# Nanobody recognition of an IS5 family transposase

Target, an IS5 family transposase from Enterobacteriaceae: TRGEIAHLVIDSTGLKVFGEGEWKVRKHGKERRRIWRKLHLAVDSNTHEVVCADLSLNNVTDSEAFPGLIRQTHRKIRAAAADGAYDTRLCHDELSRKKISALIPPRKGAGYWPGEYADRNRAVANQRLSGSNARWK

Starting nanobody, numbered sequentially along the chain: QVQLVESGGGLVRTGGSLRLSCAASGSISNAYLMKWYRQAPGLQREWIATILLSGLILYASSVEGRFTGSRENEETVYLYLNNLEPEDTAVYYCEVYDVLRNLRYWGQGTQVTVSS

The predicted pose of the binder on its target:
């Protein structure tokens, strides 16, 4: 994999990570030995390949995991899409620093941010006019 | 061992609809992606859709708006094929990608035939 990534999709989900012996014992509370984690993915939407993958503790937020996830690749990325959980200054700053266009819907009721967040604030204004985030996914 | 069973294929006329299903069983991690592909005779296999871990679905432009995927549960996904055309005739395959193990599993496919 060596070319520019035109459109990267960021996705995450919670999961239980099983140890080897947990499949043998399903009785009487053995589920308590499972470790809850989050799996974070970055997928090239044109090639449908997983470009980045990272496991985190369950208490790490999606936005907190994002910089480390995207840093796993050195390929140039034109745009990155993610859901509203990534609508944070941390994520937008990381994307701006890497010159990646942020395709992240603002959360409902999002306010404007002072500073150099013109594109994000335009998205907030558009959201207020339309009442929906559908176009950003 | 992971087993994948596709079903729901068949013969349908132009404009018709089908629902394909893919069921995964066996020893896989609980962190996997399910994807749909199709292959028409004499052509390369074509990616159709990916059902991401969150349930978000990516579609190939050739089928977007006509095909709809869904995840029933952690082991079963569907692909609804609507407004079918003869060029949609193909064997449709399900792939399970076990992200943590970096292993891919394929089903044997289900035939979809669209007649005029």
């Amino acid at each position: 994999t060596r070319g520019e990534i035109a459109h990267l999709v960021i996705d995450s989900t919670g999961l239980k990570v099983f140890g080897e012996g947990e499949w043998k014992v399903r009785k009487h509370g053995k589920e308590r030995r499972r470790i809850w984690r989050k799996l974070h993915l970055a997928v090239d939407s044109n090639t449908h390949e997983v470009v980045c993958a990272d496991l985190s503790l369950n208490n790490v937020t999606d936005s907190e995991a994002f910089p480390g996830l995207i840093r796993q690749t050195h390929r140039k990325i034109r745009a990155a899409a993610a859901d509203g959980a990534y609508d944070t200054r941390l994520c937008h700053d990381e994307l701006s620093r890497k010159k990646i266009s942020a395709l992240i819907p603002p959360r409902k009721g999002a306010g404007y941010w002072p500073g150099e967040y013109a594109d994000r604030n335009r998205a907030v204004a558009n959201q207020r006019l339309s009442g929906s985030n559908a176009r950003w996914k | 061992q992971v087993q994948l069973v596709e079903s729901g294929g068949g013969l349908v006329r132009t404009g018709g609809s089908l629902r394909l299903s893919c069921a995964a069983s066996g020893s896989i991690s609980n962190a996997y992606l399910m994807k749909w592909y199709r292959q028409a005779p004499g052509l390369q296999r074509e990616w159709i859709a990916t059902i991401l871990l969150s349930g978000l679905i990516l579609y190939a432009s050739s089928v977007e708006g006509r095909f709809t995927g869904s995840r029933e549960n952690e082991e079963t996904v569907y692909l609804y094929l609507n407004n079918l055309e003869p060029e949609d005739t193909a064997v449709y395959y399900c792939e399970v990608y076990d992200v943590l193990r970096n292993l891919r599993y394929w089903g044997q496919g289900t035939q979809v035939t669209v007649s005029s």

All structures and binding outcomes described here are computational predictions, not measurements.

## 1. L53R and S54V

The first mutant alters two neighbours in the nanobody's CDR2. Leu53 rests against target Thr13, Leu39 and Leu41. The backbones of both residues hydrogen-bond to target Asp11, as does the Ser54 hydroxyl.

Predicted affinity decreases sharply, and the starting design remains the current lead. No reliable binding mode emerges. Arginine probably suits the target's leucines poorly, and valine lacks the hydroxyl, so either mutation could be responsible.

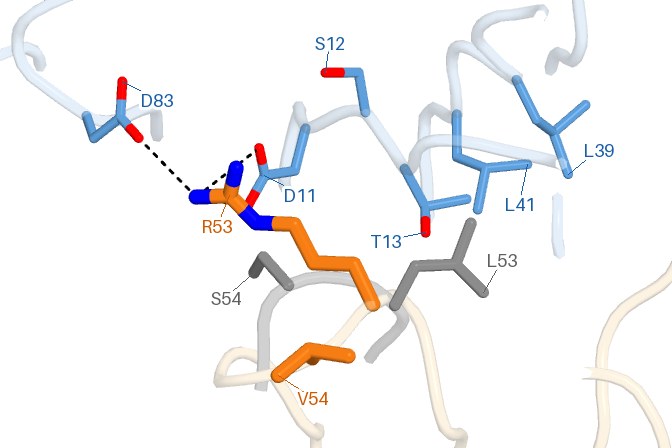
L53R and S54V near target Asp11, Thr13, Leu39 and Leu41, with old side chains gray, new ones orange and target residues blue. Dashes in these pictures mark polar contacts in a single prediction; the description keeps to bonds found in a majority of the models.

## 2. A31G and L58I

Ala31, in CDR1, contacts target Leu15, while Leu58, in CDR2, lies against target Ser45.

The pair is predicted to improve binding, and both mutations are carried forward. Gly31 only grazes target Leu15 and Leu39, and Ile58 keeps the contact with target Ser45. These contacts do not explain the gain.

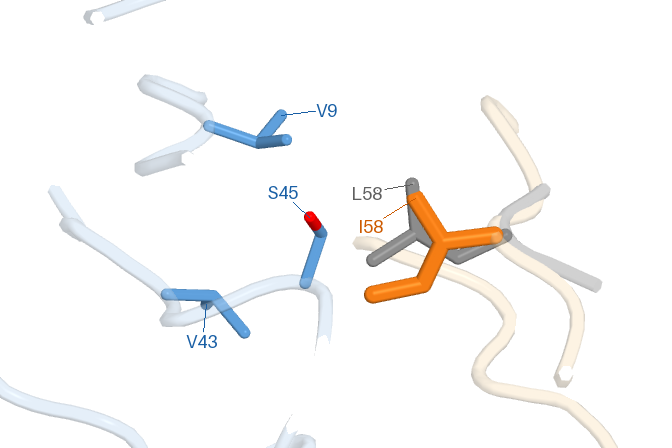
L58I beside target Val9, Val43 and Ser45.

## 3. L53R and Y97L

In the current lead, Leu53 sits among target Ser12, Thr13, Leu39 and Leu41. Tyr97, in CDR3, leans on target Val50.

These mutations are expected to hurt badly and are dropped. The nanobody cannot be placed with confidence. Both mutants containing Arg53 have fared poorly, which suggests a cost for burying charge against leucines, although neither tests it alone.

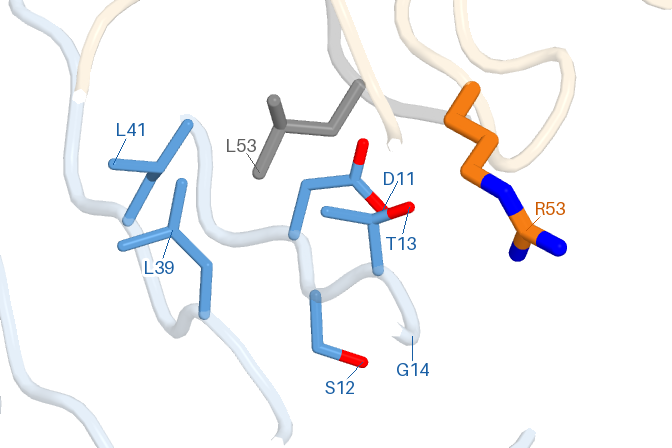
L53R among target Asp11, Ser12, Thr13, Leu39 and Leu41.

## 4. G31A and L56R

Alanine returns in place of Gly31, which lightly touches target Leu15 and Leu39. Arginine replaces CDR2 Leu56, which just reaches target Val9.

Predicted affinity decreases, so the current lead stands. Ala31 makes the same faint contacts as glycine, Arg56 brushes target Val9 and Lys137, and framework Tyr37 no longer rests on target His48. A positive charge near the lysine may be unfavorable, or restoring alanine may undo part of the earlier gain.

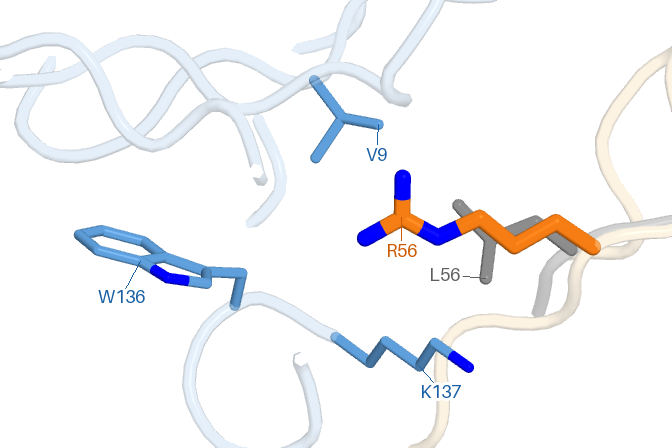
L56R near target Val9, Trp136 and Lys137.

## 5. G31K and L53N

Lysine replaces Gly31, at the edge of target Leu15 and Leu39. Asparagine replaces Leu53, which is lodged against target Leu39 and Leu41.

The combination is predicted to impair binding severely and is not kept. It yields no dependable complex. Asparagine is close to leucine in size but polar, a likely mismatch for this greasy surface, while lysine adds bulk and charge where there was no side chain.

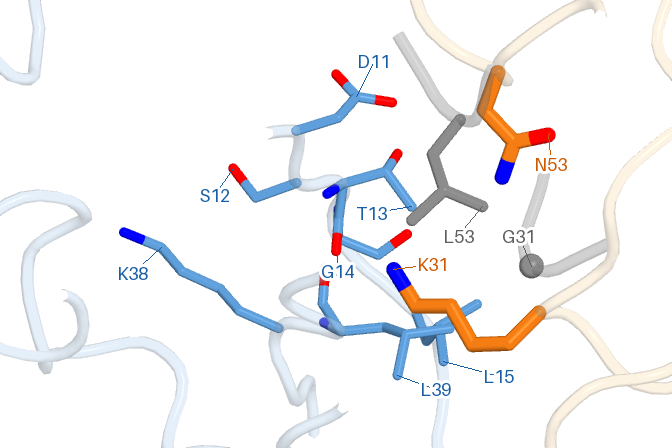
L53N and G31K laid onto the current lead's pose, near target Asp11, Thr13, Leu15 and Leu39.

## 6. G31Y and S54N

This mutant enlarges both Gly31, which skims target Leu15 and Leu39, and Ser54, which bonds to target Asp11 through backbone and side chain.

A large decrease in predicted affinity leaves the current lead in place. With no trustworthy pose, the cause is uncertain. Tyrosine may crowd the target's leucines, and the longer asparagine may not reproduce serine's hydrogen-bond geometry.

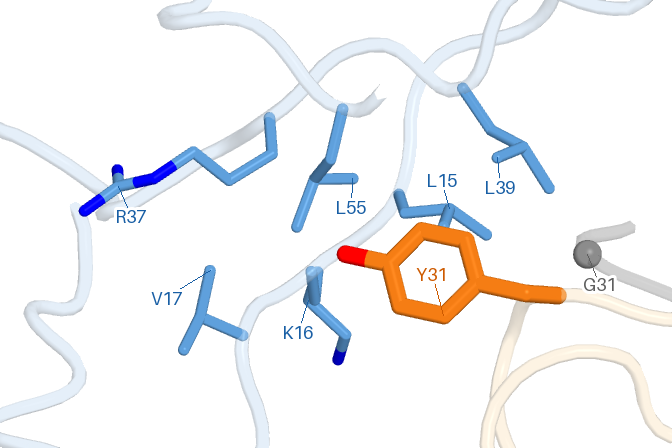
G31Y superimposed on the current lead's pose, near target Leu15, Val17, Leu39 and Leu55.

## 7. G31R and L53D

Charged residues replace Gly31, in slight contact with target Leu15, and Leu53, which covers target Leu39 and Leu41 while its backbone bonds to target Asp11.

Predicted affinity decreases steeply, and the mutant is discarded. Its placement is unresolved. Aspartate would bring a carboxylate close to both the target's Asp11 and its leucines, plausibly adding repulsion to the cost of shedding water. Arg31 may also contribute.

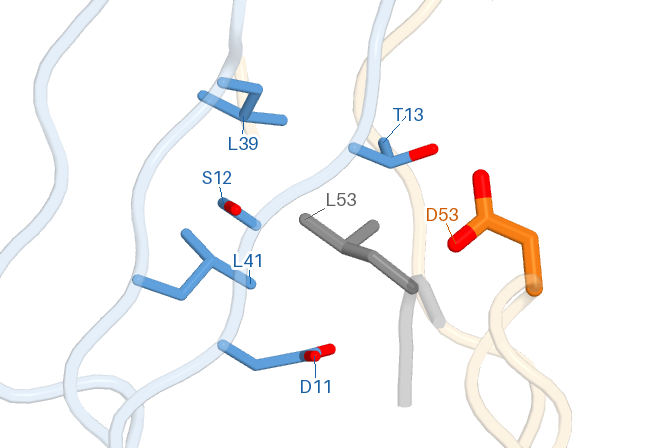
L53D laid onto the current lead's pose, beside target Asp11, Leu39 and Leu41.

## 8. N30A and V99M

Asn30, in CDR1, makes glancing contact with target Leu15. Val99, in CDR3, sits against target Leu41.

Together the mutations are expected to hurt greatly, and neither is retained. No convincing complex is found. Alanine removes a polar amide, and methionine puts a long, flexible chain in place of a compact one, but the contacts do not show which matters.

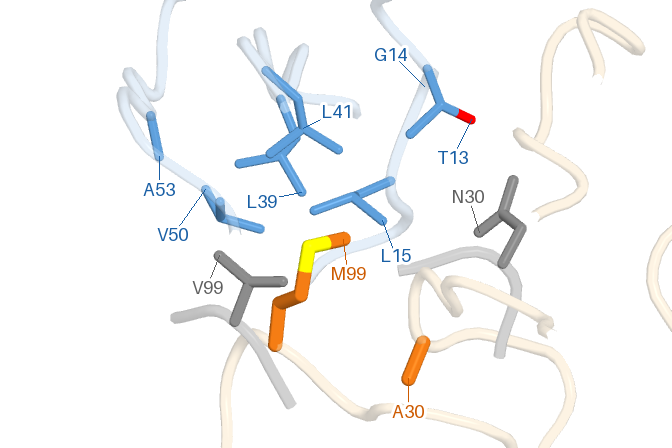
V99M and N30A with target Thr13, Leu15, Leu39, Leu41 and Val50.

## 9. M34I and L53F

Met34, in CDR1, has no persistent contact with the target. Leu53 occupies the patch formed by target Ser12, Thr13, Leu39 and Leu41.

Predicted affinity increases, and this mutant becomes the current lead. Phe53 keeps leucine's contacts and backbone hydrogen bond, and now also presses against target Asp11. Nearby, Asn30 settles onto target Thr13, and nanobody Leu52 trades target Asp11 for Val9.

The larger, still nonpolar ring probably fills the patch more completely. Ile34 makes no lasting target contact, though an indirect contribution cannot be excluded.

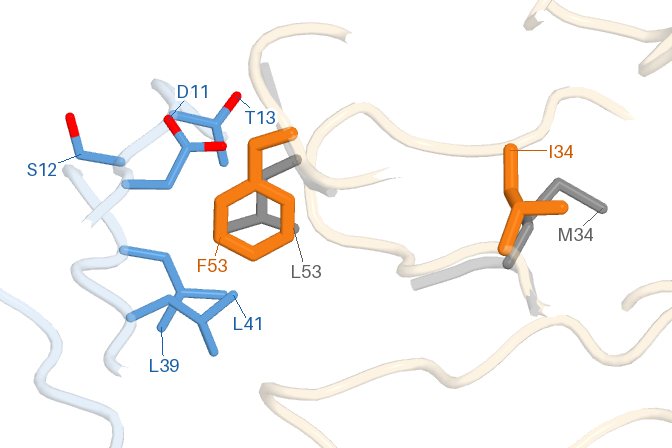
L53F and M34I, shown with target Asp11, Ser12, Thr13, Leu39 and Leu41.

## 10. N30I and G31Y

Both mutations fall in CDR1, where Asn30 now lies on target Thr13 and Gly31 grazes target Thr13, Leu15 and Leu39.

They are predicted to impair binding strongly and are set aside. The mutant has no well-defined pose. Every large residue tried at position 31 has accompanied a steep loss, suggesting limited room, though each came with a second mutation.

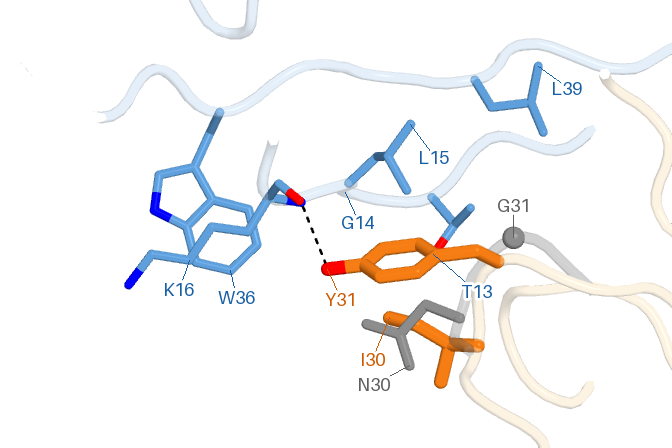
G31Y and N30I near target Thr13, Gly14, Leu15 and Leu39.

## 11. L33A and K35E

Further along CDR1, Leu33 meets target Leu41, and Lys35 only brushes target His48.

Predicted affinity decreases greatly, so the current lead is unchanged. No reliable arrangement is obtained. Alanine is probably too short to preserve the leucine-to-leucine contact, and the effect of the charge reversal at position 35 cannot be separated from that loss.

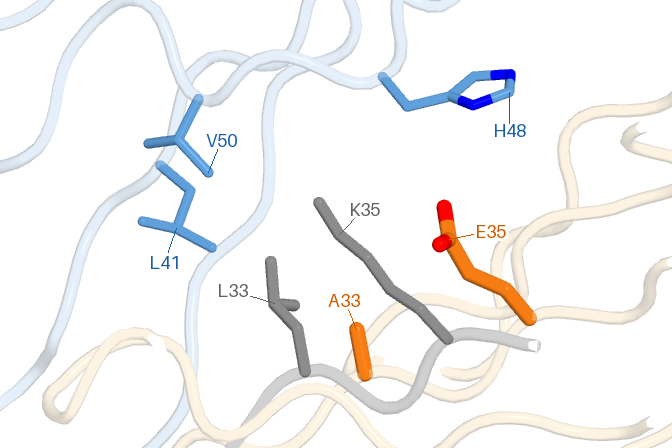
L33A and K35E facing target Leu41, His48 and Val50.

## 12. F53H and L100M

Phe53 spans the target surface from Asp11 to Leu39 and Leu41. Leu100, in CDR3, contacts target Leu55.

This pair is expected to hurt severely and is rejected. The binding mode becomes uncertain. Histidine keeps a ring but is smaller and more polar, so the result fits a need for hydrophobic bulk at position 53. Met100 may share responsibility.

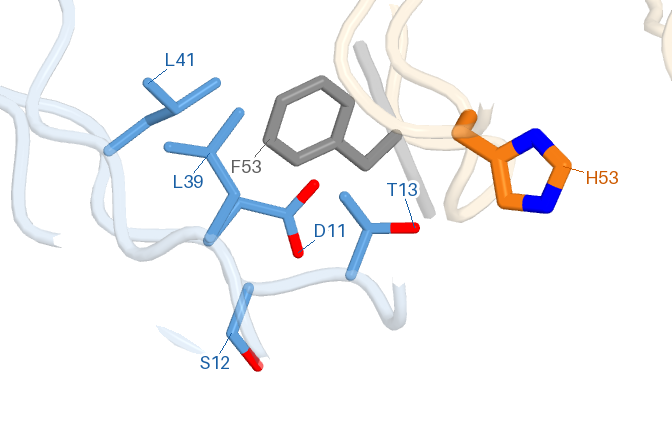
F53H among target Asp11, Thr13, Leu39 and Leu41.

## 13. N30S and I58T

Small hydroxyl-bearing residues replace Asn30, which rests on target Thr13, and Ile58, which rests on target Ser45.

Predicted affinity decreases, and neither mutation is adopted. Ser30 only skims target Thr13, Gly14 and Leu15, while Thr58 has no sustained contact. Shortening these side chains appears to loosen the fit at both sites.

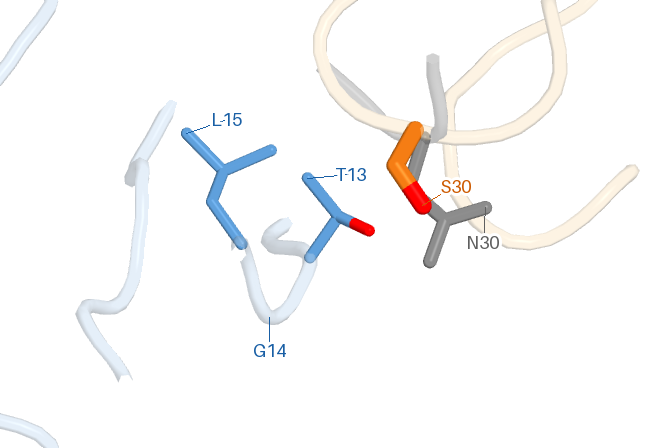
N30S beside target Thr13, Gly14 and Leu15.

## 14. K35S and L56I

Lys35 makes marginal contact with target His48, and Leu56 lies against target Lys137 in the current lead.

The mutations are expected to help, and both are carried forward. Ser35 has no stable target contact, while Ile56 nestles against target Val9. Target His48 gains a hydrogen bond from Tyr37 and a contact with Ile58, although Tyr97 and Val99 lose their hold on target Val50 and Leu41, respectively.

Isoleucine may benefit from its nonpolar partner, and removing the lysine may let Tyr37 approach the histidine more favorably. Either could account for the gain.

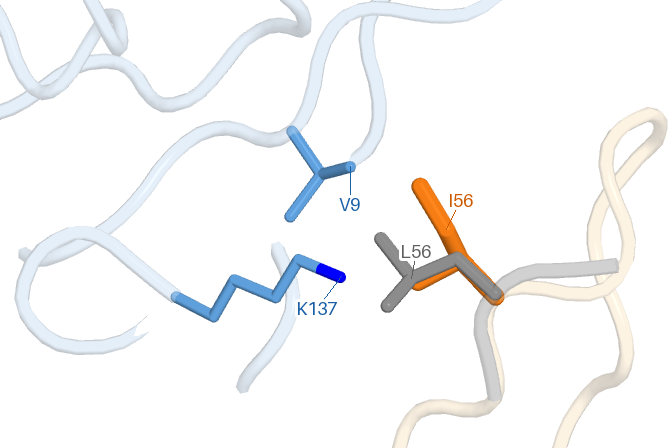
L56I with target Val9 and Lys137.

## 15. L33G and S54P

Glycine replaces Leu33, the partner of target Leu41, and proline replaces Ser54, which hydrogen-bonds to target Asp11.

Predicted affinity decreases drastically, and the current lead is retained. The nanobody adopts a different pose, with Gly33 just reaching target Arg122 and Pro54 making no consistent contact. Proline has neither a backbone NH nor a hydroxyl to donate, and glycine has no side chain, so both anchors of the earlier pose are probably gone.

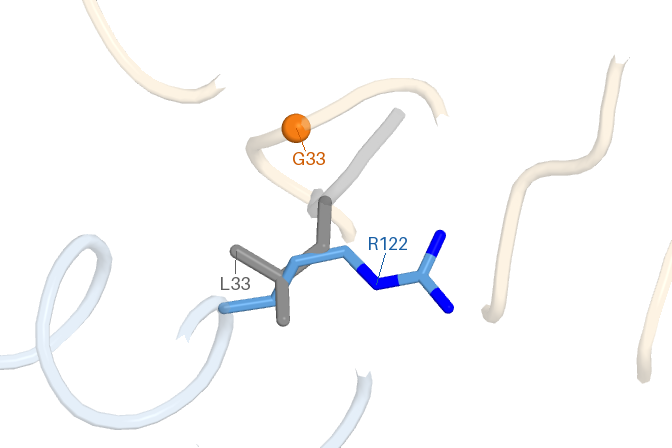
L33G near target Arg122, with the old binder laid onto the new pose.

## 16. L33F and S54A

At the same positions, Leu33 grows beside target Leu41, and Ser54 gives up the hydroxyl that bonds to target Asp11.

The pair is predicted to impair binding greatly and is not kept. The pose shifts: Phe33 reaches target Leu41 and Val50, and Ala54 keeps only the backbone bond. Leu52 and Val99 regain target Asp11 and Leu41, respectively, but Asn30 slips off target Thr13, and target His48 loses its Tyr37 bond and Ile58 contact. The bulky ring may displace the nanobody, the missing hydroxyl may loosen it, or both.

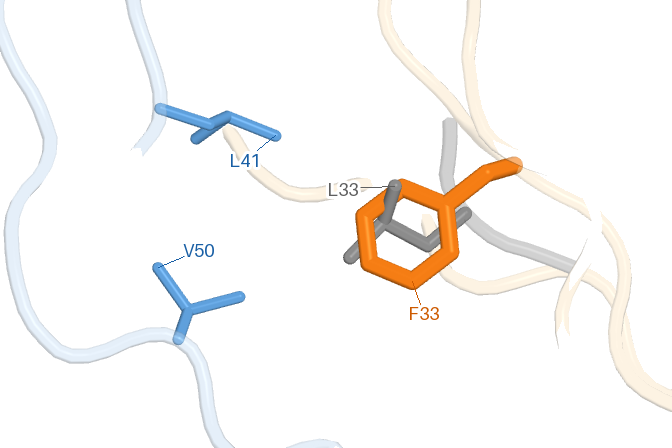
L33F against target Leu41 and Val50.

## What this target wants from a binder

The best design is mutant 14, which carries A31G, M34I, K35S, L53F, L56I and L58I. Its interface is modelled with confidence, and its predicted binding is far better than that of the starting nanobody.

Final sequence: QVQLVESGGGLVRTGGSLRLSCAASGSISNGYLISWYRQAPGLQREWIATILFSGIIIYASSVEGRFTGSRENEETVYLYLNNLEPEDTAVYYCEVYDVLRNLRYWGQGTQVTVSS

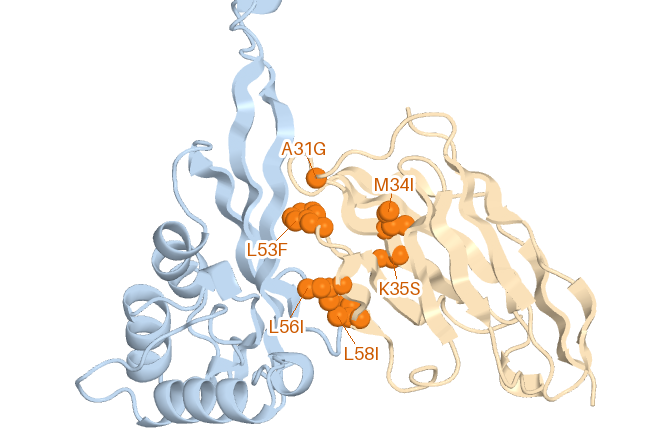
The final complex, with the target pale blue, the nanobody pale orange and side chains that differ from the start as orange spheres.

The predictions favor an interface centred on CDR2. Target Asp11 accepts hydrogen bonds from the backbones of nanobody positions 53 and 54 and from the Ser54 hydroxyl. Position 53 favors a large hydrophobic residue against target Thr13, Leu39 and Leu41, with phenylalanine in the best designs.

Around this centre, the favored side chains are mostly aliphatic: Leu33 on target Leu41, Leu52 and Ile56 on target Val9, Ile58 on target Ser45 and His48, and Val99 and Leu100 on target Leu39. Framework Tyr37 and Trp47 also engage target His48. In CDR1, Asn30 bonds to the backbone of target Gly14, with a compact Gly31 beside it.

Because the mutations came in pairs, individual preferences remain inferences. The predictions argue against charged or polar residues at nanobody position 53, replacing Ser54, bulk at 31, arginine at 56, shortening Asn30 or Ile58, and either shrinking or enlarging Leu33.